# Nanobody substitutions against a bacterial polymerase nucleotidyl transferase domain-containing protein

Target sequence: MRRTDILNVLRQHLPMLRERFGVRELAVFGSTARDEASDRSDIDVLVTFETGAHVGFFKLAELKDFLEGALGMPVDLLTPASLHPRIRDRVLKEAVRAG

Starting nanobody (both chains numbered sequentially): QVQLVESGGGLVQAGDSLRLACAASGITSSEFVLGWFRQAPGKEREYIARIYMSGGSTYYADSVKGRYTISRDNAKNTAYLQMNSLKPEDTANYYCAAGARDSGILRTSLKRYWGQGTQVTVSS

All structures, and every verdict on whether a change helped or hurt binding, were computed rather than measured.

## R101→Y

The CDR3 substitution R101→Y scored above the starting nanobody, and this variant became the working design. The arginine had only grazed target F57, L60 and S82, whereas the tyrosine rested against F57. An aromatic ring probably suited this hydrophobic patch better than a flexible, charged side chain.

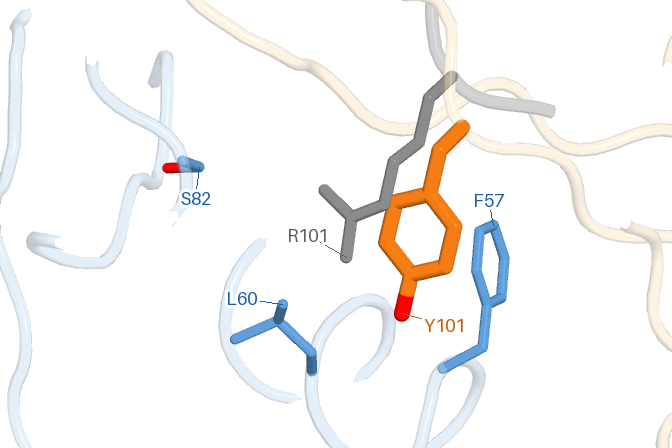
R101→Y beside target F57, L60 and S82, with the old side chain in gray, the new one in orange and target residues in blue. Dashes in these pictures mark polar contacts in a single prediction; the text goes by what most predictions agree on, which may be fewer bonds.

## Y101→D/L110→V

Computed binding went down with Y101→D/L110→V, both in CDR3. Aspartate lost the tyrosine's contact with target F57, and valine kept F57 but no longer reached target L60 or A61. The pose shifted, separating binder L106 from target H84 and I87 and breaking the salt bridge from binder R107 to target D44. Both substitutions removed nonpolar surface, so either could have been responsible. Neither was kept.

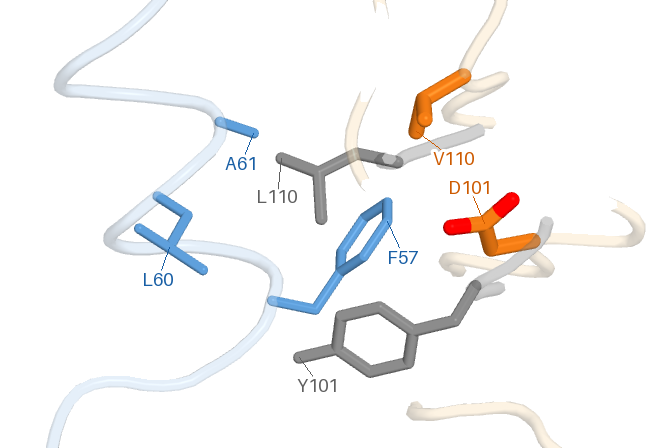
Y101→D/L110→V with target F57, L60 and A61.

## T108→V

T108→V in CDR3 gave a predicted loss and was dropped. The threonine's backbone had hydrogen-bonded to that of target S82, while valine only brushed target L77 and L78. Binder L110 gained contact with target K64, but binder L106 lost its backbone hydrogen bond to target H84. Exchanging a hydroxyl for a methyl may have unsettled the loop shape that paired the two backbones.

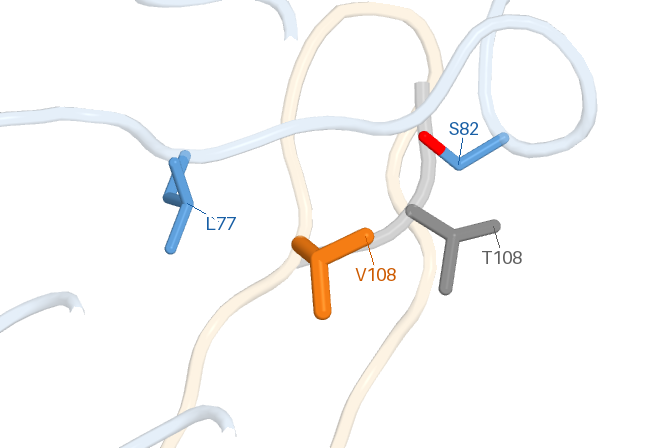
T108→V with target L77 and S82.

## Y52→D

The CDR2 variant Y52→D scored far below the working design. Tyrosine had made a hydrogen bond to the backbone of target F57, and with aspartate the nanobody could not be placed reliably. The shorter side chain probably could not reach that partner, and it would bring a charge close to a nonpolar surface. Y52 stayed.

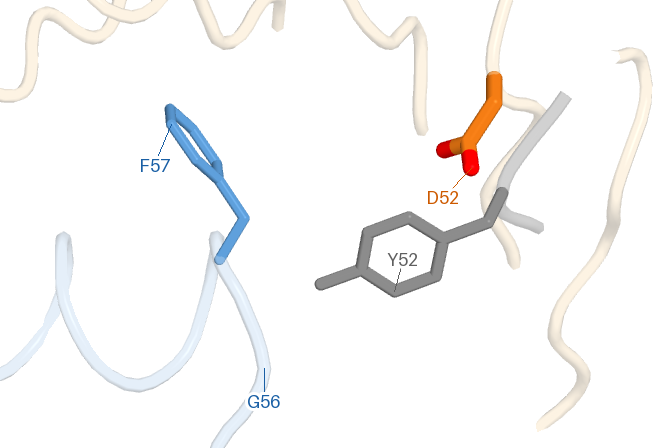
Y52→D with target G56 and F57.

## K111→Y

K111→Y in CDR3 brought a large predicted loss and was discarded. The lysine had made only glancing contact with target F57, yet the variant had no dependable binding pose. So faint a contact does not explain the size of the loss.

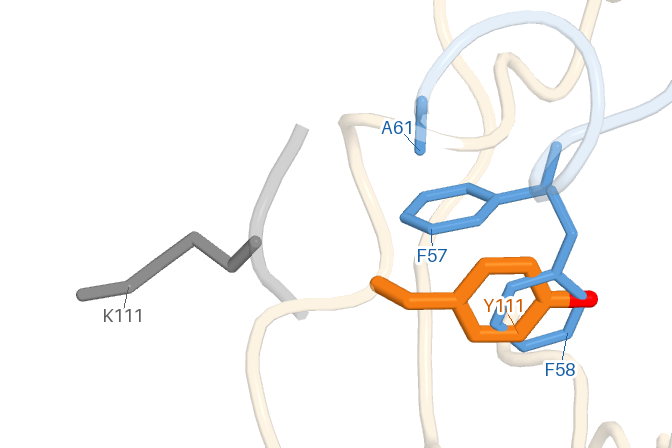
K111→Y laid onto the earlier design's pose, with target F57, F58 and A61.

## L34→F/A98→Y

With L34→F/A98→Y, in CDR1 and CDR3 respectively, computed binding fell sharply. Both original residues had lain just within reach of target F58, and the variant's position on the target was uncertain. The added rings may have crowded the nanobody's own structure beneath the binding surface, though their effects could not be separated. The pair was dropped.

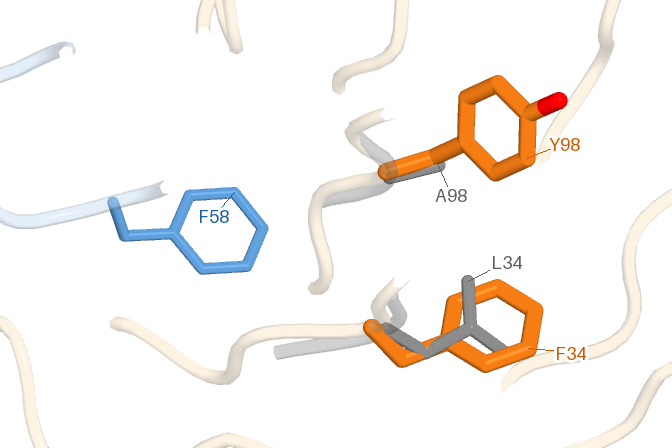
L34→F/A98→Y laid onto the earlier design's pose, with target F58.

## G99→D/L110→I

G99→D/L110→I in CDR3 produced a predicted gain, and both joined Y101 in the working design. Position 99 remained peripheral, skimming target F57 and A61 instead of F57 and F58. Isoleucine kept the leucine's contacts with target F57, L60 and A61 and added K64.

The pose also shifted. Binder E31 and Y52 settled against target F57, and binder R50 formed a salt bridge with target E62. In the nanobody's framework, F37 left target F58, and Y47 left target F58 and K59. The gain may have come from this new seating along the target helix, but neither substitution could be credited alone.

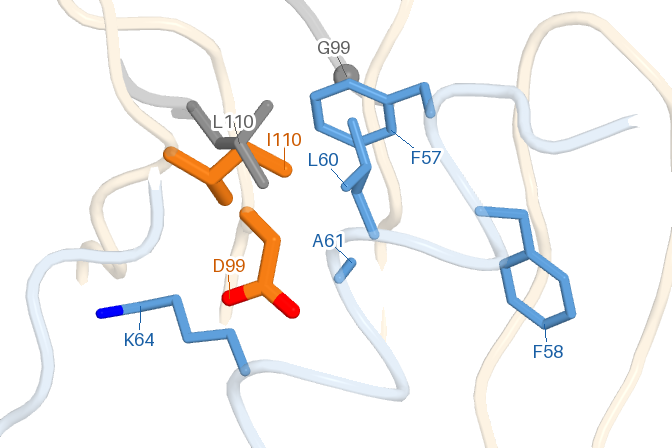
G99→D/L110→I with target F57, F58, L60, A61 and K64.

## S103→Y

S103→Y in CDR3 scored far below the working design and was set aside. The serine had no lasting contact with the target, and the tyrosine variant yielded no trustworthy pose. The contacts offered no reason for the loss.

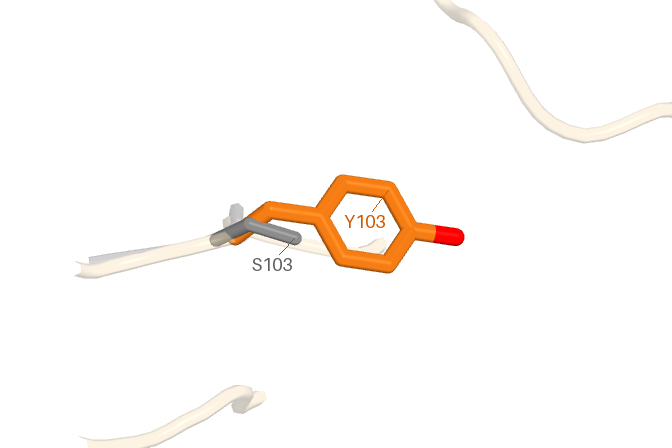
S103→Y, with no target residue close enough to be drawn.

## F32→M

Computed binding went up with F32→M in CDR1, which was carried forward. Phenylalanine and methionine each made only marginal contact with target F57, so the contacts did not account for the gain. The more flexible methionine might have eased packing within the nanobody.

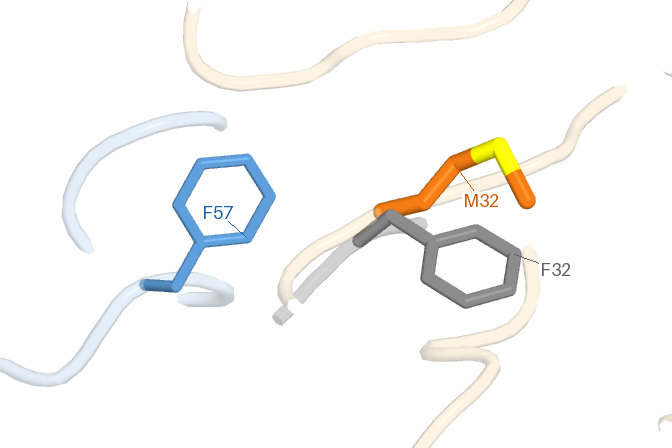
F32→M with target F57.

## S109→N

A large predicted loss followed S109→N in CDR3. Serine had hydrogen-bonded to target D76, and the asparagine variant found no well-defined placement. Asparagine can also donate hydrogen bonds, which suggests that the small size or exact reach of serine mattered here. S109 was retained.

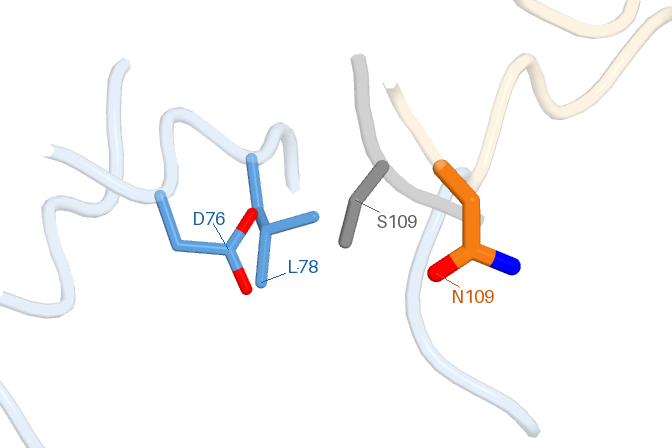
S109→N laid onto the earlier design's pose, with target D76 and L78.

## K111→R

K111→R in CDR3 sent computed binding steeply down and was not kept. In the working design the lysine had no persistent target contact. Arginine grazed target K64, while binder Y47 lost its contact with target D65. Bringing two positive charges together may have contributed, but these small changes explain the loss poorly.

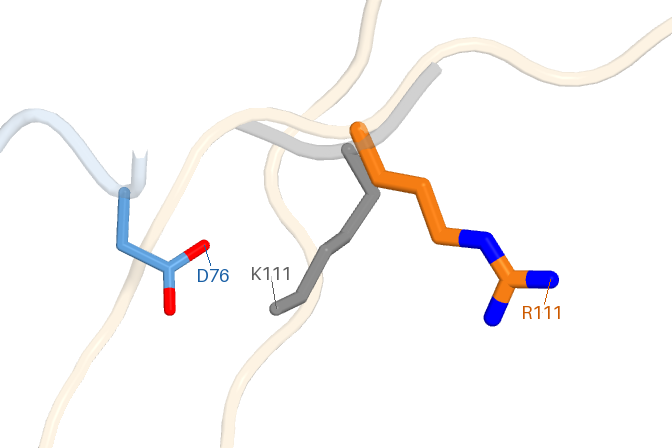
K111→R with target D76.

## L106→E

The CDR3 variant L106→E scored far below the working design. Glutamate preserved the backbone hydrogen bond with target H84 and the contact with target I87, but lost the leucine's packing against H84. This site probably favored a nonpolar side chain, since partly burying a carboxylate strips it of water. Leucine stayed.

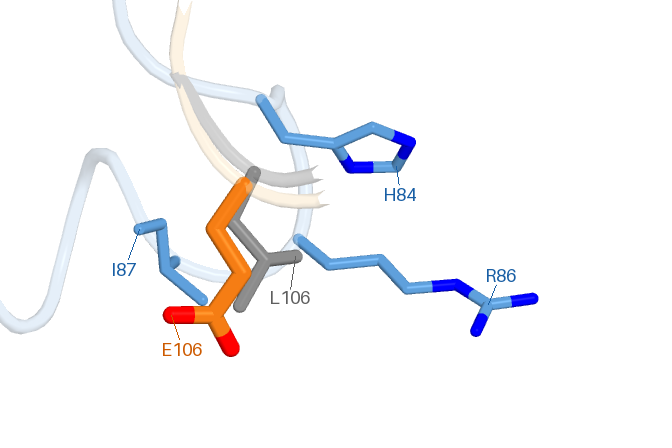
L106→E with target H84, R86 and I87.

## S109→F

S109→F in CDR3 gave a large predicted loss and was rejected. Phenylalanine removed the hydroxyl that had bonded to target D76, and no reliable complex emerged. Together with the asparagine result, this pointed to a site suited to a small hydrogen-bond donor.

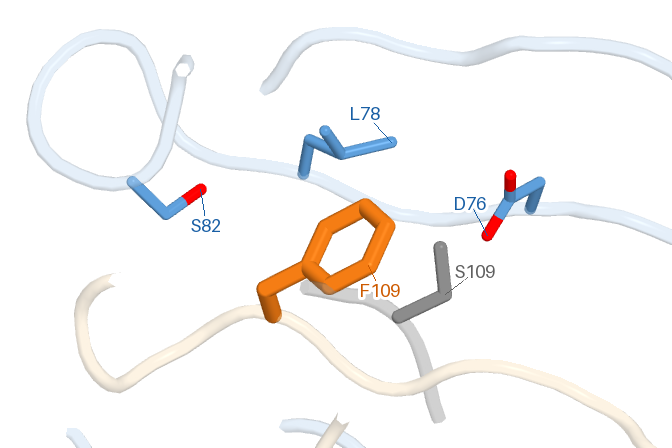
S109→F with target D76, L78 and S82.

## E31→D

Computed binding dropped greatly with E31→D in CDR1, so glutamate remained. Both side chains lay against target F57, leaving the loss unexplained by contacts. Because the charge was unchanged, the extra length of glutamate may have been what mattered.

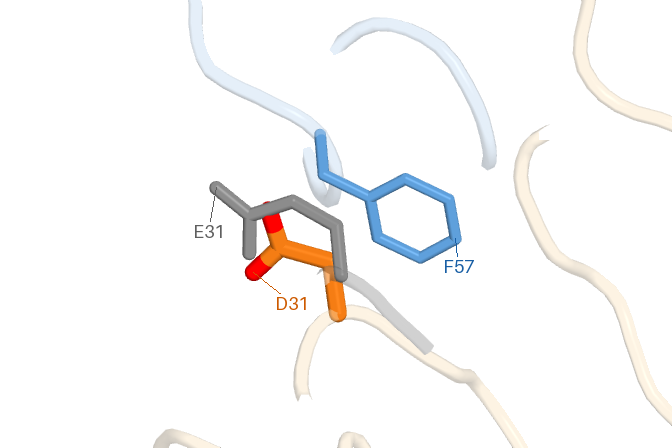
E31→D with target F57.

## D99→G/K111→Y

D99→G/K111→Y, both in CDR3, scored far below the working design and was discarded. D99 had lightly touched target F57 and A61, and K111 had no stable partner on the target. The variant could not be positioned with confidence. K111→Y had done similar harm alone in an earlier design, so this result said little about restoring glycine at 99.

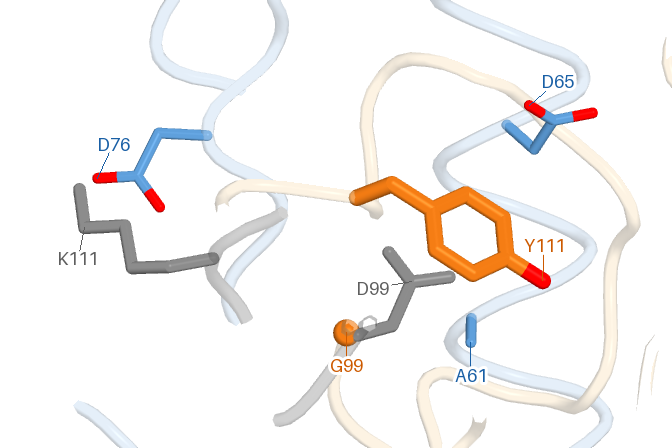
D99→G/K111→Y laid onto the earlier design's pose, with target A61, D65 and D76.

## Y101→G/T108→V

The CDR3 pair Y101→G/T108→V led to a large predicted loss, and neither was kept. The nanobody adopted a different pose. Position 101 exchanged ring contact with target F57 for a backbone hydrogen bond involving target H54. Position 108 gave up its backbone bond with target S82 and sat against target V55 and T79. The new contacts apparently did not make up for the old ones. T108→V had already been unfavorable alone, so the glycine's share was unclear.

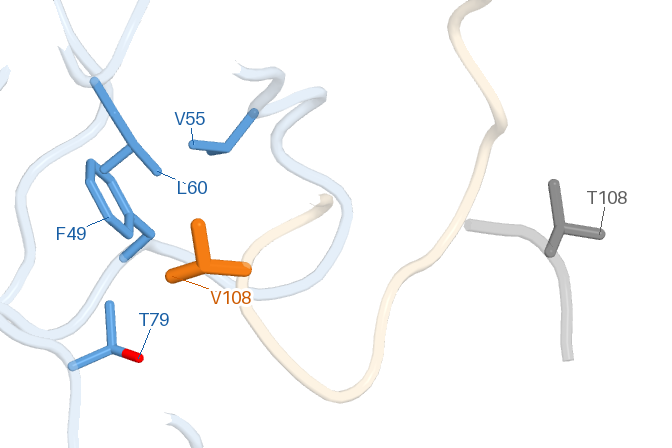
T108→V with target F49, V55, L60 and T79, the old binder laid onto the new pose.

## S103→Y

S103→Y in CDR3 scored above the working design this time and was adopted. Neither serine nor tyrosine held a steady contact with the target, so the contacts did not explain the gain. The only sequence difference from the earlier attempt was binder F32→M. The two positions may have been coupled through loop conformation, or the reversal may reflect variability in the predictions.

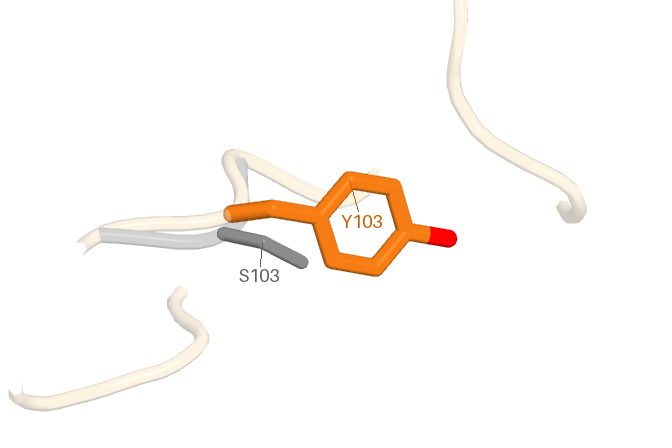
S103→Y, with no target residue near enough to be shown.

## Y101→R

With Y101→R, which restored the starting CDR3 residue, computed binding went far down. Arginine now lay against target F57, as tyrosine had, and binder I110 gained contact with target A61. Simply reaching F57 therefore seemed insufficient, and the aromatic ring was probably the better partner for it. Y101 was retained.

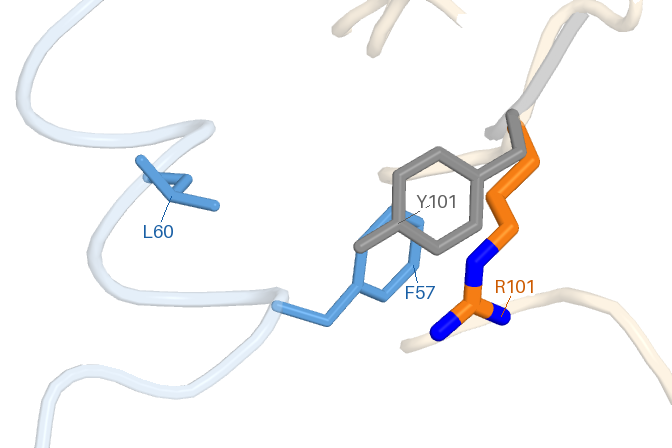
Y101→R with target F57 and L60.

## Y52→V

Y52→V in CDR2 resulted in a large predicted loss and was dropped. Tyrosine had covered target F57 and F58, whereas valine reached only F58. Binder I110 gained target A61, but binder Y47 lost target D65 and binder S57 lost target F58. As with aspartate at this position, a short side chain seemed unable to replace the tyrosine's reach.

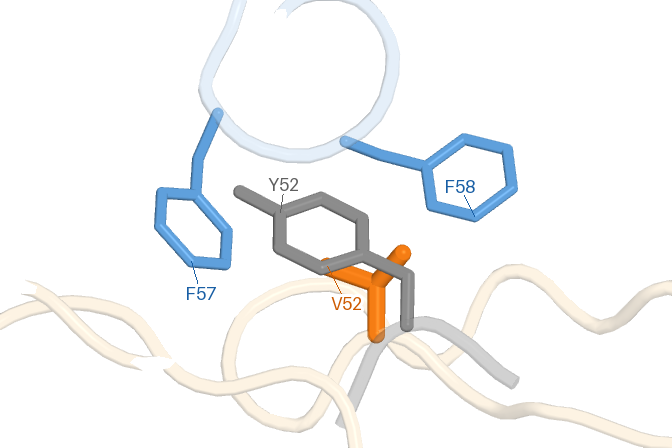
Y52→V with target F57 and F58.

## F32→M/G99→D/R101→Y/S103→Y/L110→I

The best design carried these five substitutions. It scored far above the starting nanobody, and its interface was predicted with confidence.

Final sequence: QVQLVESGGGLVQAGDSLRLACAASGITSSEMVLGWFRQAPGKEREYIARIYMSGGSTYYADSVKGRYTISRDNAKNTAYLQMNSLKPEDTANYYCAADAYDYGILRTSIKRYWGQGTQVTVSS

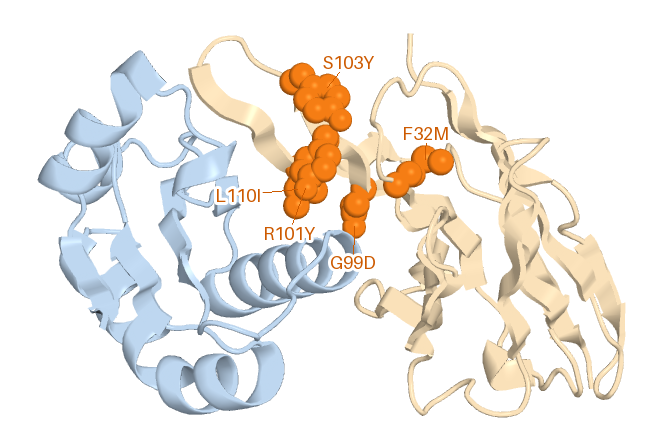
The whole final complex, with the target in pale blue, the binder in pale orange and side chains that differ from the start as orange spheres.

## What the predictions favor for this target

The predictions favored aromatic and aliphatic cover for the target helix bearing F57, F58 and L60. Tyrosine did best at binder positions 52 and 101, and binder E31, V33, R50, S57 and I110 completed the cover. At binder 110, leucine and isoleucine reached along the helix where valine fell short, although neither replacement was tested alone. Salt bridges from binder R50 to target E62 and from binder R112 to target D65 bordered this patch.

The other part of the interface rested on binder residues 106 to 109. Here the predictions favored nonpolar L106 against target H84 and I87, T108 paired with the backbone of target S82, and small S109 bonded to target D76. Binder R107 formed salt bridges with target D44 and D76, though, like R50 and R112, it was never varied.

The binder changes to avoid were shortening E31 or Y52, removing the ring at 101, putting an acid at 106 or valine at 108, enlarging S109, and adding rings at 34 and 98 together. Positions with little target contact also mattered. The predictions preferred lysine to arginine or tyrosine at binder 111 and methionine to phenylalanine at 32, and they favored tyrosine at 103 only once M32 was present.